# Redesigning a minibinder against a halobacterial cupin

The binder covers a patch of loops and strands on a Cupin 2 conserved barrel domain protein from Halobacteria. Prolines, histidines, a valine and a phenylalanine share this surface with acidic and basic side chains. All structures and outcomes here come from a prediction model, so real binding may differ.

Target sequence: MPDVTSLETLEEAPHAEVFEERTPRTVRLQLDADDRVPKHRHPESNVVIHLIDGAVDLTLGEEVFGLEPGDVVRFDGDQDVSPYAVEDSTALVVFAPKTDA

Starting binder: SAASRRAYERAYRQYLYRLFKRLAKRYRARLERRGGREAERLLEELEERESALYIAIFNEDAAEMERLVAIQERLN

The predicted pose of the binder on its target:
């Protein structure tokens, strides 16, 4: 049976675990306007972010990428990442474990 | 039950997060009103604790969150 979660039922911030299963790890990111997630890394993962609502300026390394609702971005987690919420924002984040060839 | 324990632990971490956020907001406002080189240094240290808190949240590390809250309570 698949796991199904309605994101709107989650209550935790800034991260809410979407599933108990962690392979892959899936979280809802909930930020108030002007919140910044401090610079951090996820070196073991490729990261996918889907912005559902709001507006996020995503800093990757030294570059800034503006995300709008509906945008999906994928990046290598082995770099500095720092989301900034321009307005109240909701995103889905998936941490996909890297596989080396 | 394991499910009840996990729910309690999540709620506790949410409490620590919200508490830290309130403490940090008040502390930041005070330092910004004071201004100056020392306030700037202390704001940088606050940013480091905020970063550490985010890492602790992601790692579900309540003990580290408790440590950071305790430090911030003493500074406020």

The binder is a 76-residue helical protein. From helix 1, R10, Q14 and Y17 meet the target's E12–P14 loop, while K21 pairs with target D32 and D35. Helix 2 presents S51, Y54, I57 and F58, followed by E60 in a loop. Each round modifies the current lead, the best design so far. Residues are the binder's unless marked as the target's.

## Round 1: Y to M at position 17, S to L at 51, F to Y at 58

These substitutions are predicted to weaken binding greatly. Originally, Y17 rests on target A13 and P14, S51 on target P38, and F58 on target H15, R25, H42 and F95. The variant cannot be placed reliably, and no single substitution can be blamed.

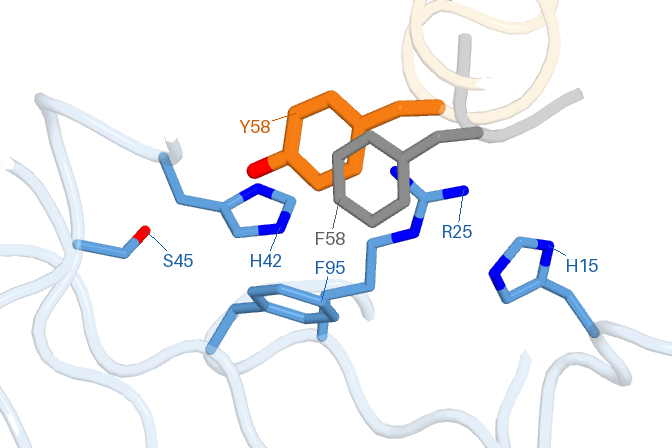
F to Y at position 58 near target H15, R25, H42 and F95, with the old side chain gray, the new orange and target residues blue. The close-ups each come from a single predicted structure, whose polar contacts are dashed; only those that persist from model to model count as bonds in the text.

## Round 2: R to I at position 13, S to E at 51, I to Y at 57

The variant is superior by the score and becomes the current lead. Y57 keeps isoleucine's contact with target P14 and adds packing and a backbone hydrogen bond with target H15, plausibly because tyrosine combines a broad ring with a polar tip. E51 reaches target K39 as well as P38, while position 13 stays unengaged.

Meanwhile, Q14 loses its hydrogen bond to target A13, Y17 its packing there, and K21 its salt bridge to target D32. The helix 2 gains may outweigh these losses.

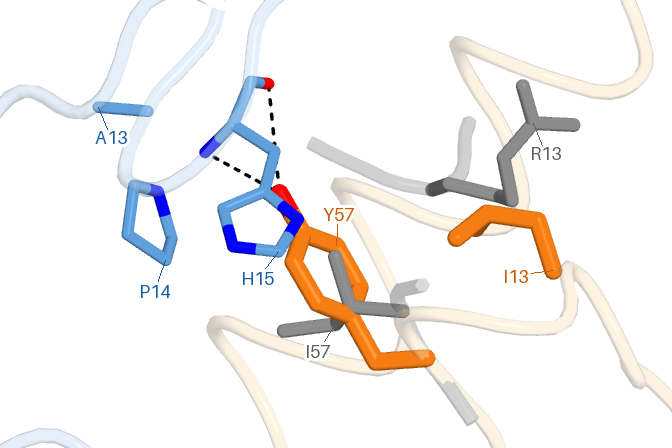
I to Y at position 57 and R to I at 13, with target A13, P14 and H15.

## Round 3: E to D at position 60

Shortening this loop residue is predicted to impair binding. D60 keeps the salt bridge to target R22 and no longer sits near the like charge of target E17. That looks favorable, so the contacts do not explain the loss.

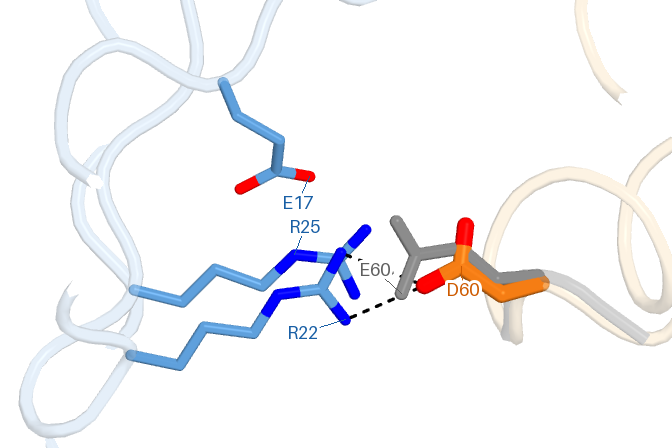
E to D at position 60, with target E17, R22 and R25.

## Round 4: F to E at position 58

Glutamate is predicted to diminish binding sharply. F58 nestles among target H15, R25, H42 and F95, and its backbone hydrogen-bonds to that arginine. E58 retains only target H15, and R10 stops packing against target E12. A flexible carboxylate is probably a poor replacement for a flat ring in this ring-lined site.

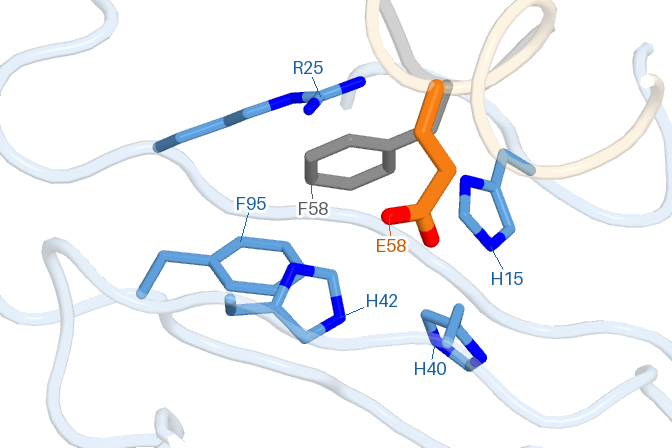
F to E at position 58, with target H15, R25, H42 and F95.

## Round 5: Y to W at position 54

This substitution is predicted to strengthen binding and is carried forward. In the outgoing lead, Y54 lies against target H15, V37, P38 and H40, hydrogen-bonding to the first. Tryptophan gives up that bond but keeps the packing and extends it to target P14, suggesting that ring area matters more here than the hydroxyl.

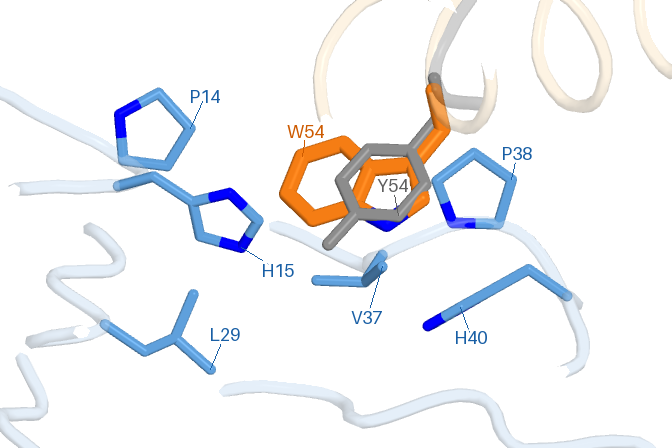
Y to W at position 54, with target P14, H15, V37, P38 and H40.

## Round 6: A to E at position 7, R to A at 26, I to E at 71

Predicted binding is essentially unchanged, so the current lead stays. Positions 7 and 26 in helix 1 and 71 in helix 3 make no lasting target contact before or after, which may be why the more negative charge is tolerated.

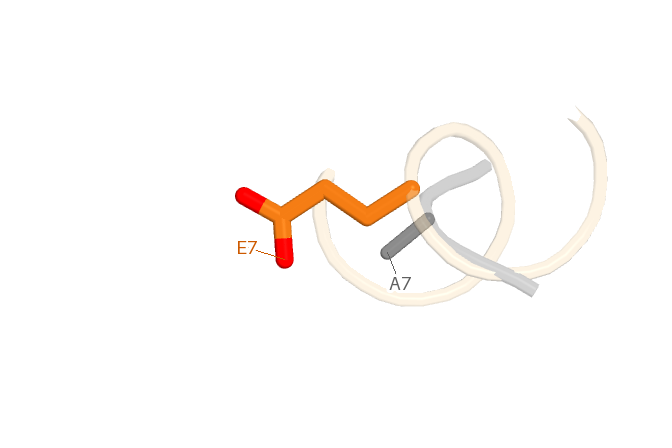
A to E at position 7, with no target residue close enough to draw.

## Round 7: R to D at position 18, R to A at 26, L to F at 53

Together these are predicted to boost binding, and all three enter the current lead. None of the positions, in helices 1 and 2, steadily touches the target in either form. Q14 moves its hydrogen bond from the backbone of target H15 to that of target A13, but the contacts offer no clear reason for the gain.

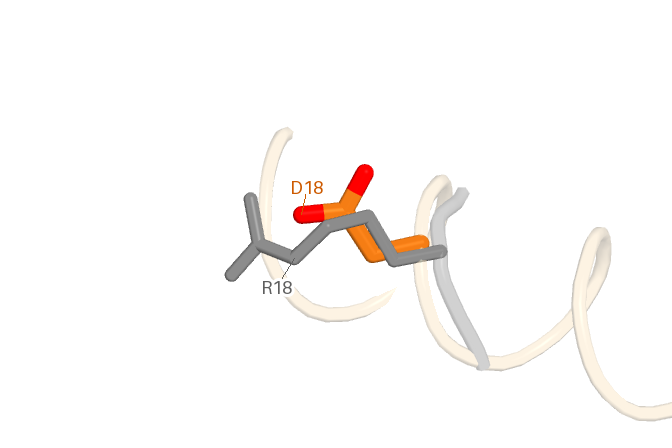
R to D at position 18, with no target residue within drawing range.

## Round 8: Q to L at position 14, Y to K at 17, E to S at 50

The result is far inferior by the score, with no dependable binding arrangement. In the current lead, Q14 bonds to the backbone of target A13, Y17 covers target P14, and E50 grazes target P38. Losing both an amide and a ring may undermine helix 1's hold on the target loop.

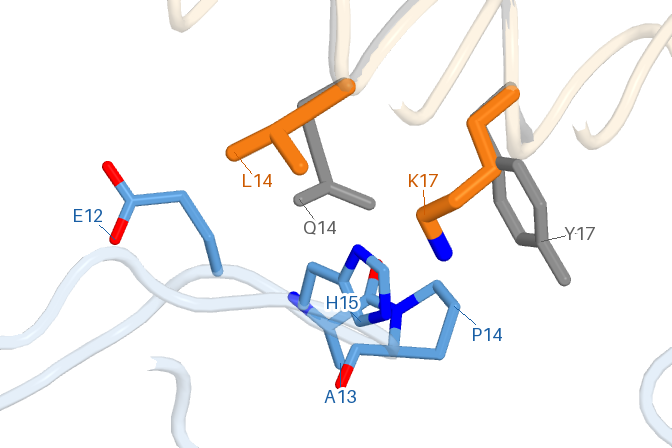
Q to L at position 14 and Y to K at 17, overlaid on the earlier pose beside target E12–H15.

## Round 9: E to D at position 50, E to W at 51, F to V at 58

This combination is predicted to impair binding severely, and the binder sits differently. Position 51 leaves target K39 to spread over target P14, H15, L29, L31, V37 and P38. V58 loses target H15 and the backbone bond to target R25, while D50 only brushes target H15. The extensive new packing apparently cannot make up for the disrupted arrangement.

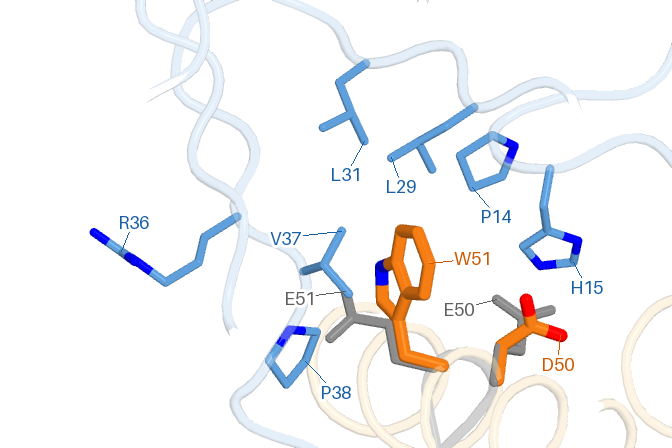
E to W at position 51 and E to D at 50 near target P14, H15, V37 and P38, with the old binder overlaid on the new pose.

## Round 10: E to S at position 51, F to H at 58, E to R at 73

By the score, this variant is inferior. H58 preserves most of phenylalanine's contacts but swaps packing against target R25 for an additional hydrogen bond. S51 likewise trades packing on target K39 for a bond to its backbone, and position 73 in helix 3 stays unengaged. I55 gains target H40, while Q14 loses target E12. The polar bonds may not repay the lost packing.

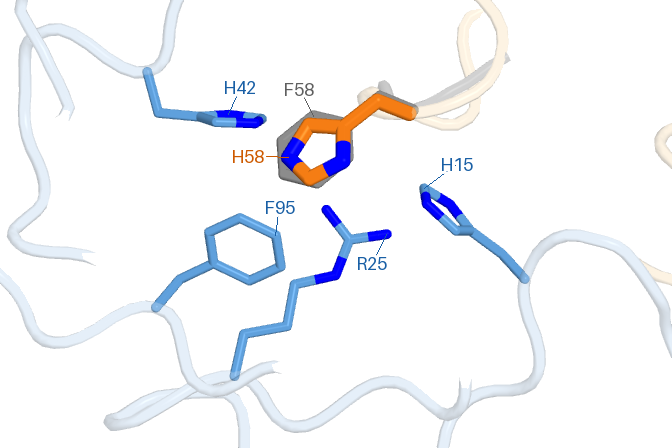
F to H at position 58, with target H15, R25, H42 and F95.

## Round 11: R to Y at position 10, Q to M at 14, F to Q at 58

These changes are predicted to weaken binding drastically, and no trustworthy complex emerges. They remove the charge that pairs with target E12, the amide beside target A13 and the ring against target F95. Any of these losses could contribute.

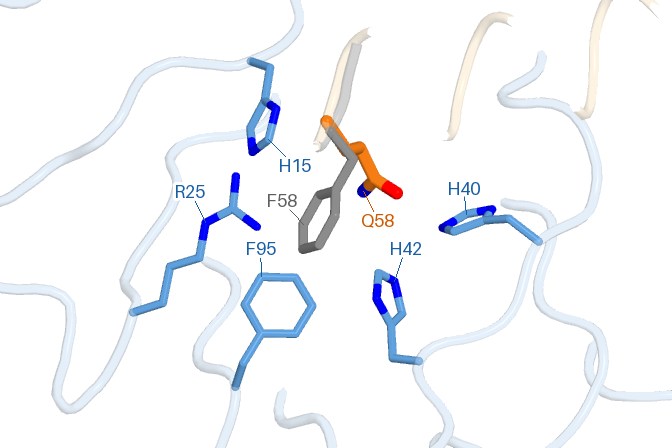
F to Q at position 58, with target H15, R25, H42 and F95.

## Round 12: Y to A at position 17, Y to I at 57, F to L at 58

The variant is far inferior by the score, and its placement is uncertain. Aliphatic side chains replace the rings that cover target P14, H15 and their surroundings, suggesting that hydrophobicity alone is insufficient without the matching size and shape.

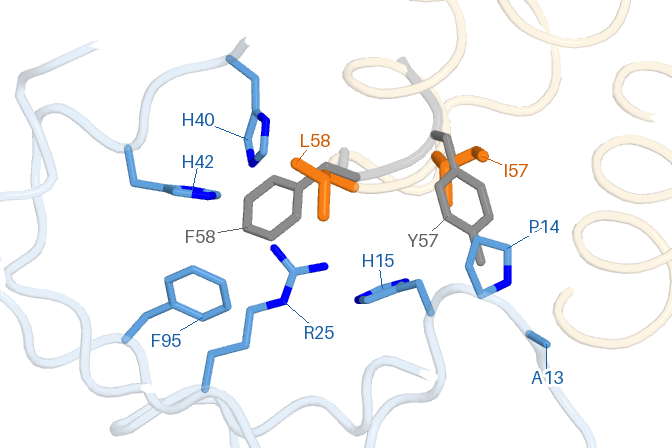
F to L at position 58 and Y to I at 57, with target P14, H15, R25 and F95.

## Round 13: I to E at position 71

This substitution leaves predicted binding about the same and is not kept. As in round 6, neither side chain at this helix 3 position engages the target.

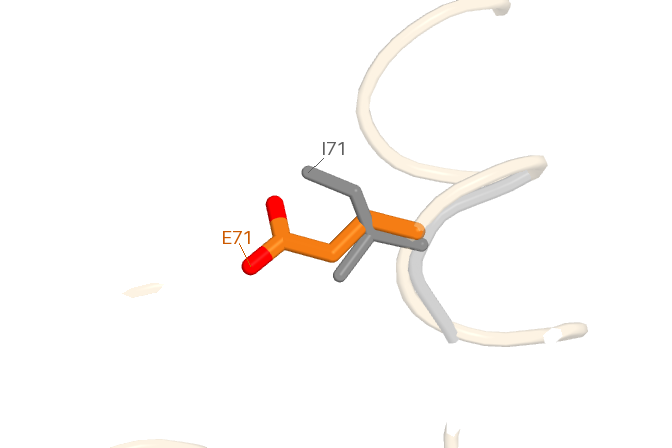
I to E at position 71, with no target residue near enough to show.

## Round 14: Q to R at position 14, E to D at 51, F to Y at 58

The set is predicted to diminish binding greatly, leaving no convincing pose. It alters residues that meet target A13, K39 and F95, respectively. Tyrosine's hydroxyl may fit poorly at 58, but here, as in round 1, accompanying substitutions prevent a firm conclusion.

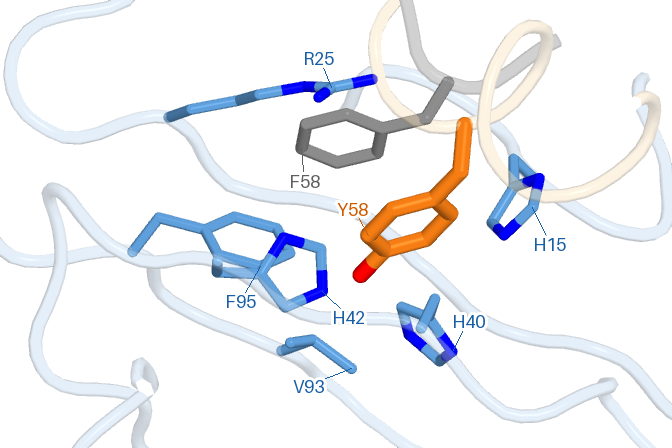
F to Y at position 58, with target H15, R25, H42, V93 and F95.

## Round 15: Q to R at position 14, E to M at 50, E to R at 51

These substitutions are predicted to impair binding heavily. R14 keeps the bond to target A13 but loses packing against target E12. Yet M50 settles onto target P38, R10 packs against target E12, and R51 and K21 gain salt bridges to target D80 and D35, respectively. The contacts do not account for so large a drop.

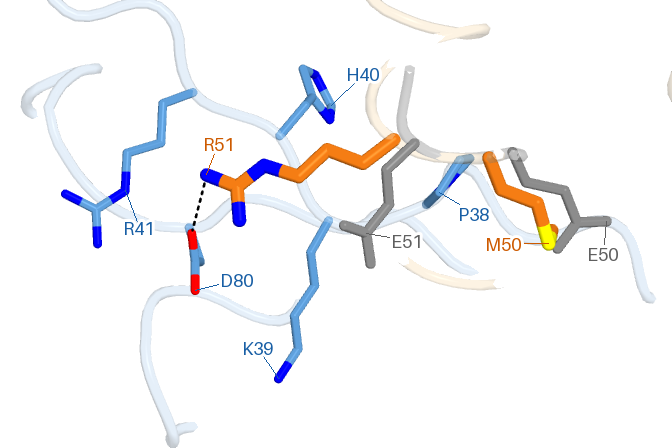
E to R at position 51 and E to M at 50, with target P38, K39 and D80.

## Round 16: E to R at position 44

The charge reversal is roughly neutral by the score, and the current lead stands. This helix 2 position has no persistent target contact with either charge.

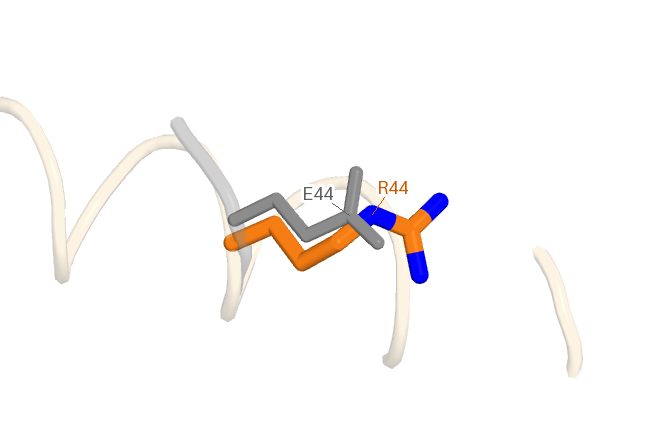
E to R at position 44, with no target residue close enough to include.

## Round 17: R to K at position 10, Y to W at 17, E to Q at 60

This trio is predicted to weaken binding substantially. K10 merely skims target E12, where arginine forms a salt bridge, and Q60 reduces the bridge with target R22 to a hydrogen bond. W17 still covers target P14. Losing those charge pairs plausibly outweighs a new one between K21 and target D35.

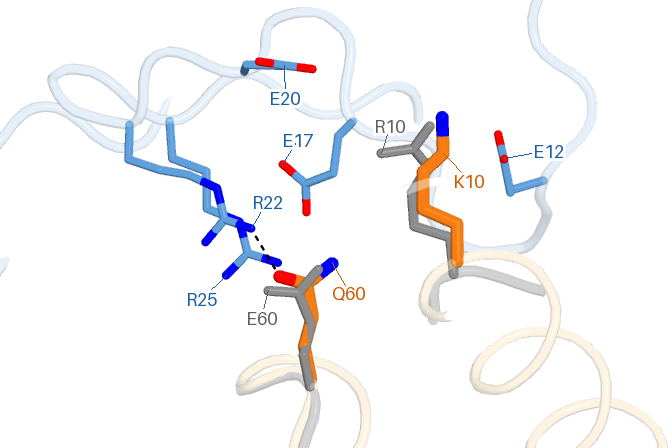
E to Q at position 60 and R to K at 10, with target E12, E17 and R22.

## What this target wants from a binder

The best design is the round 7 variant, which also carries the substitutions from rounds 2 and 5. It is far superior to the start by the score, and its interface is confidently predicted.

Final binder: SAASRRAYERAYIQYLYDLFKRLAKAYRARLERRGGREAERLLEELEEREEAFWIAYFNEDAAEMERLVAIQERLN

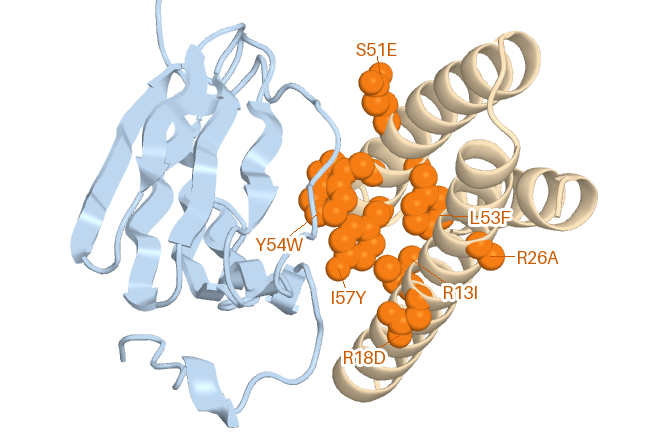
The final complex, with the target pale blue, the binder pale orange and side chains that differ from the start as orange spheres.

The predictions favor an aromatic cluster on helix 2: W54 spanning target P14, H15, V37, P38 and H40, Y57 against target P14 and H15, and F58 among target H15, R25, H42 and F95. Single substitutions support tryptophan over tyrosine at 54 and phenylalanine over glutamate at 58, whereas Y57 is supported only in combination.

Around that cluster, they favor arginine at 10 for target E12, glutamine at 14 for the backbone of target A13, tyrosine at 17 for target P14, and glutamates at 51 and 60 for target K39 and R22. Of these, only position 60 is tested alone.

They argue against shortening E60, stripping the rings or peripheral salt bridges, and replacing F58 or Q14. Every variant that alters either of those last two is inferior by the score, even when it gains contacts elsewhere.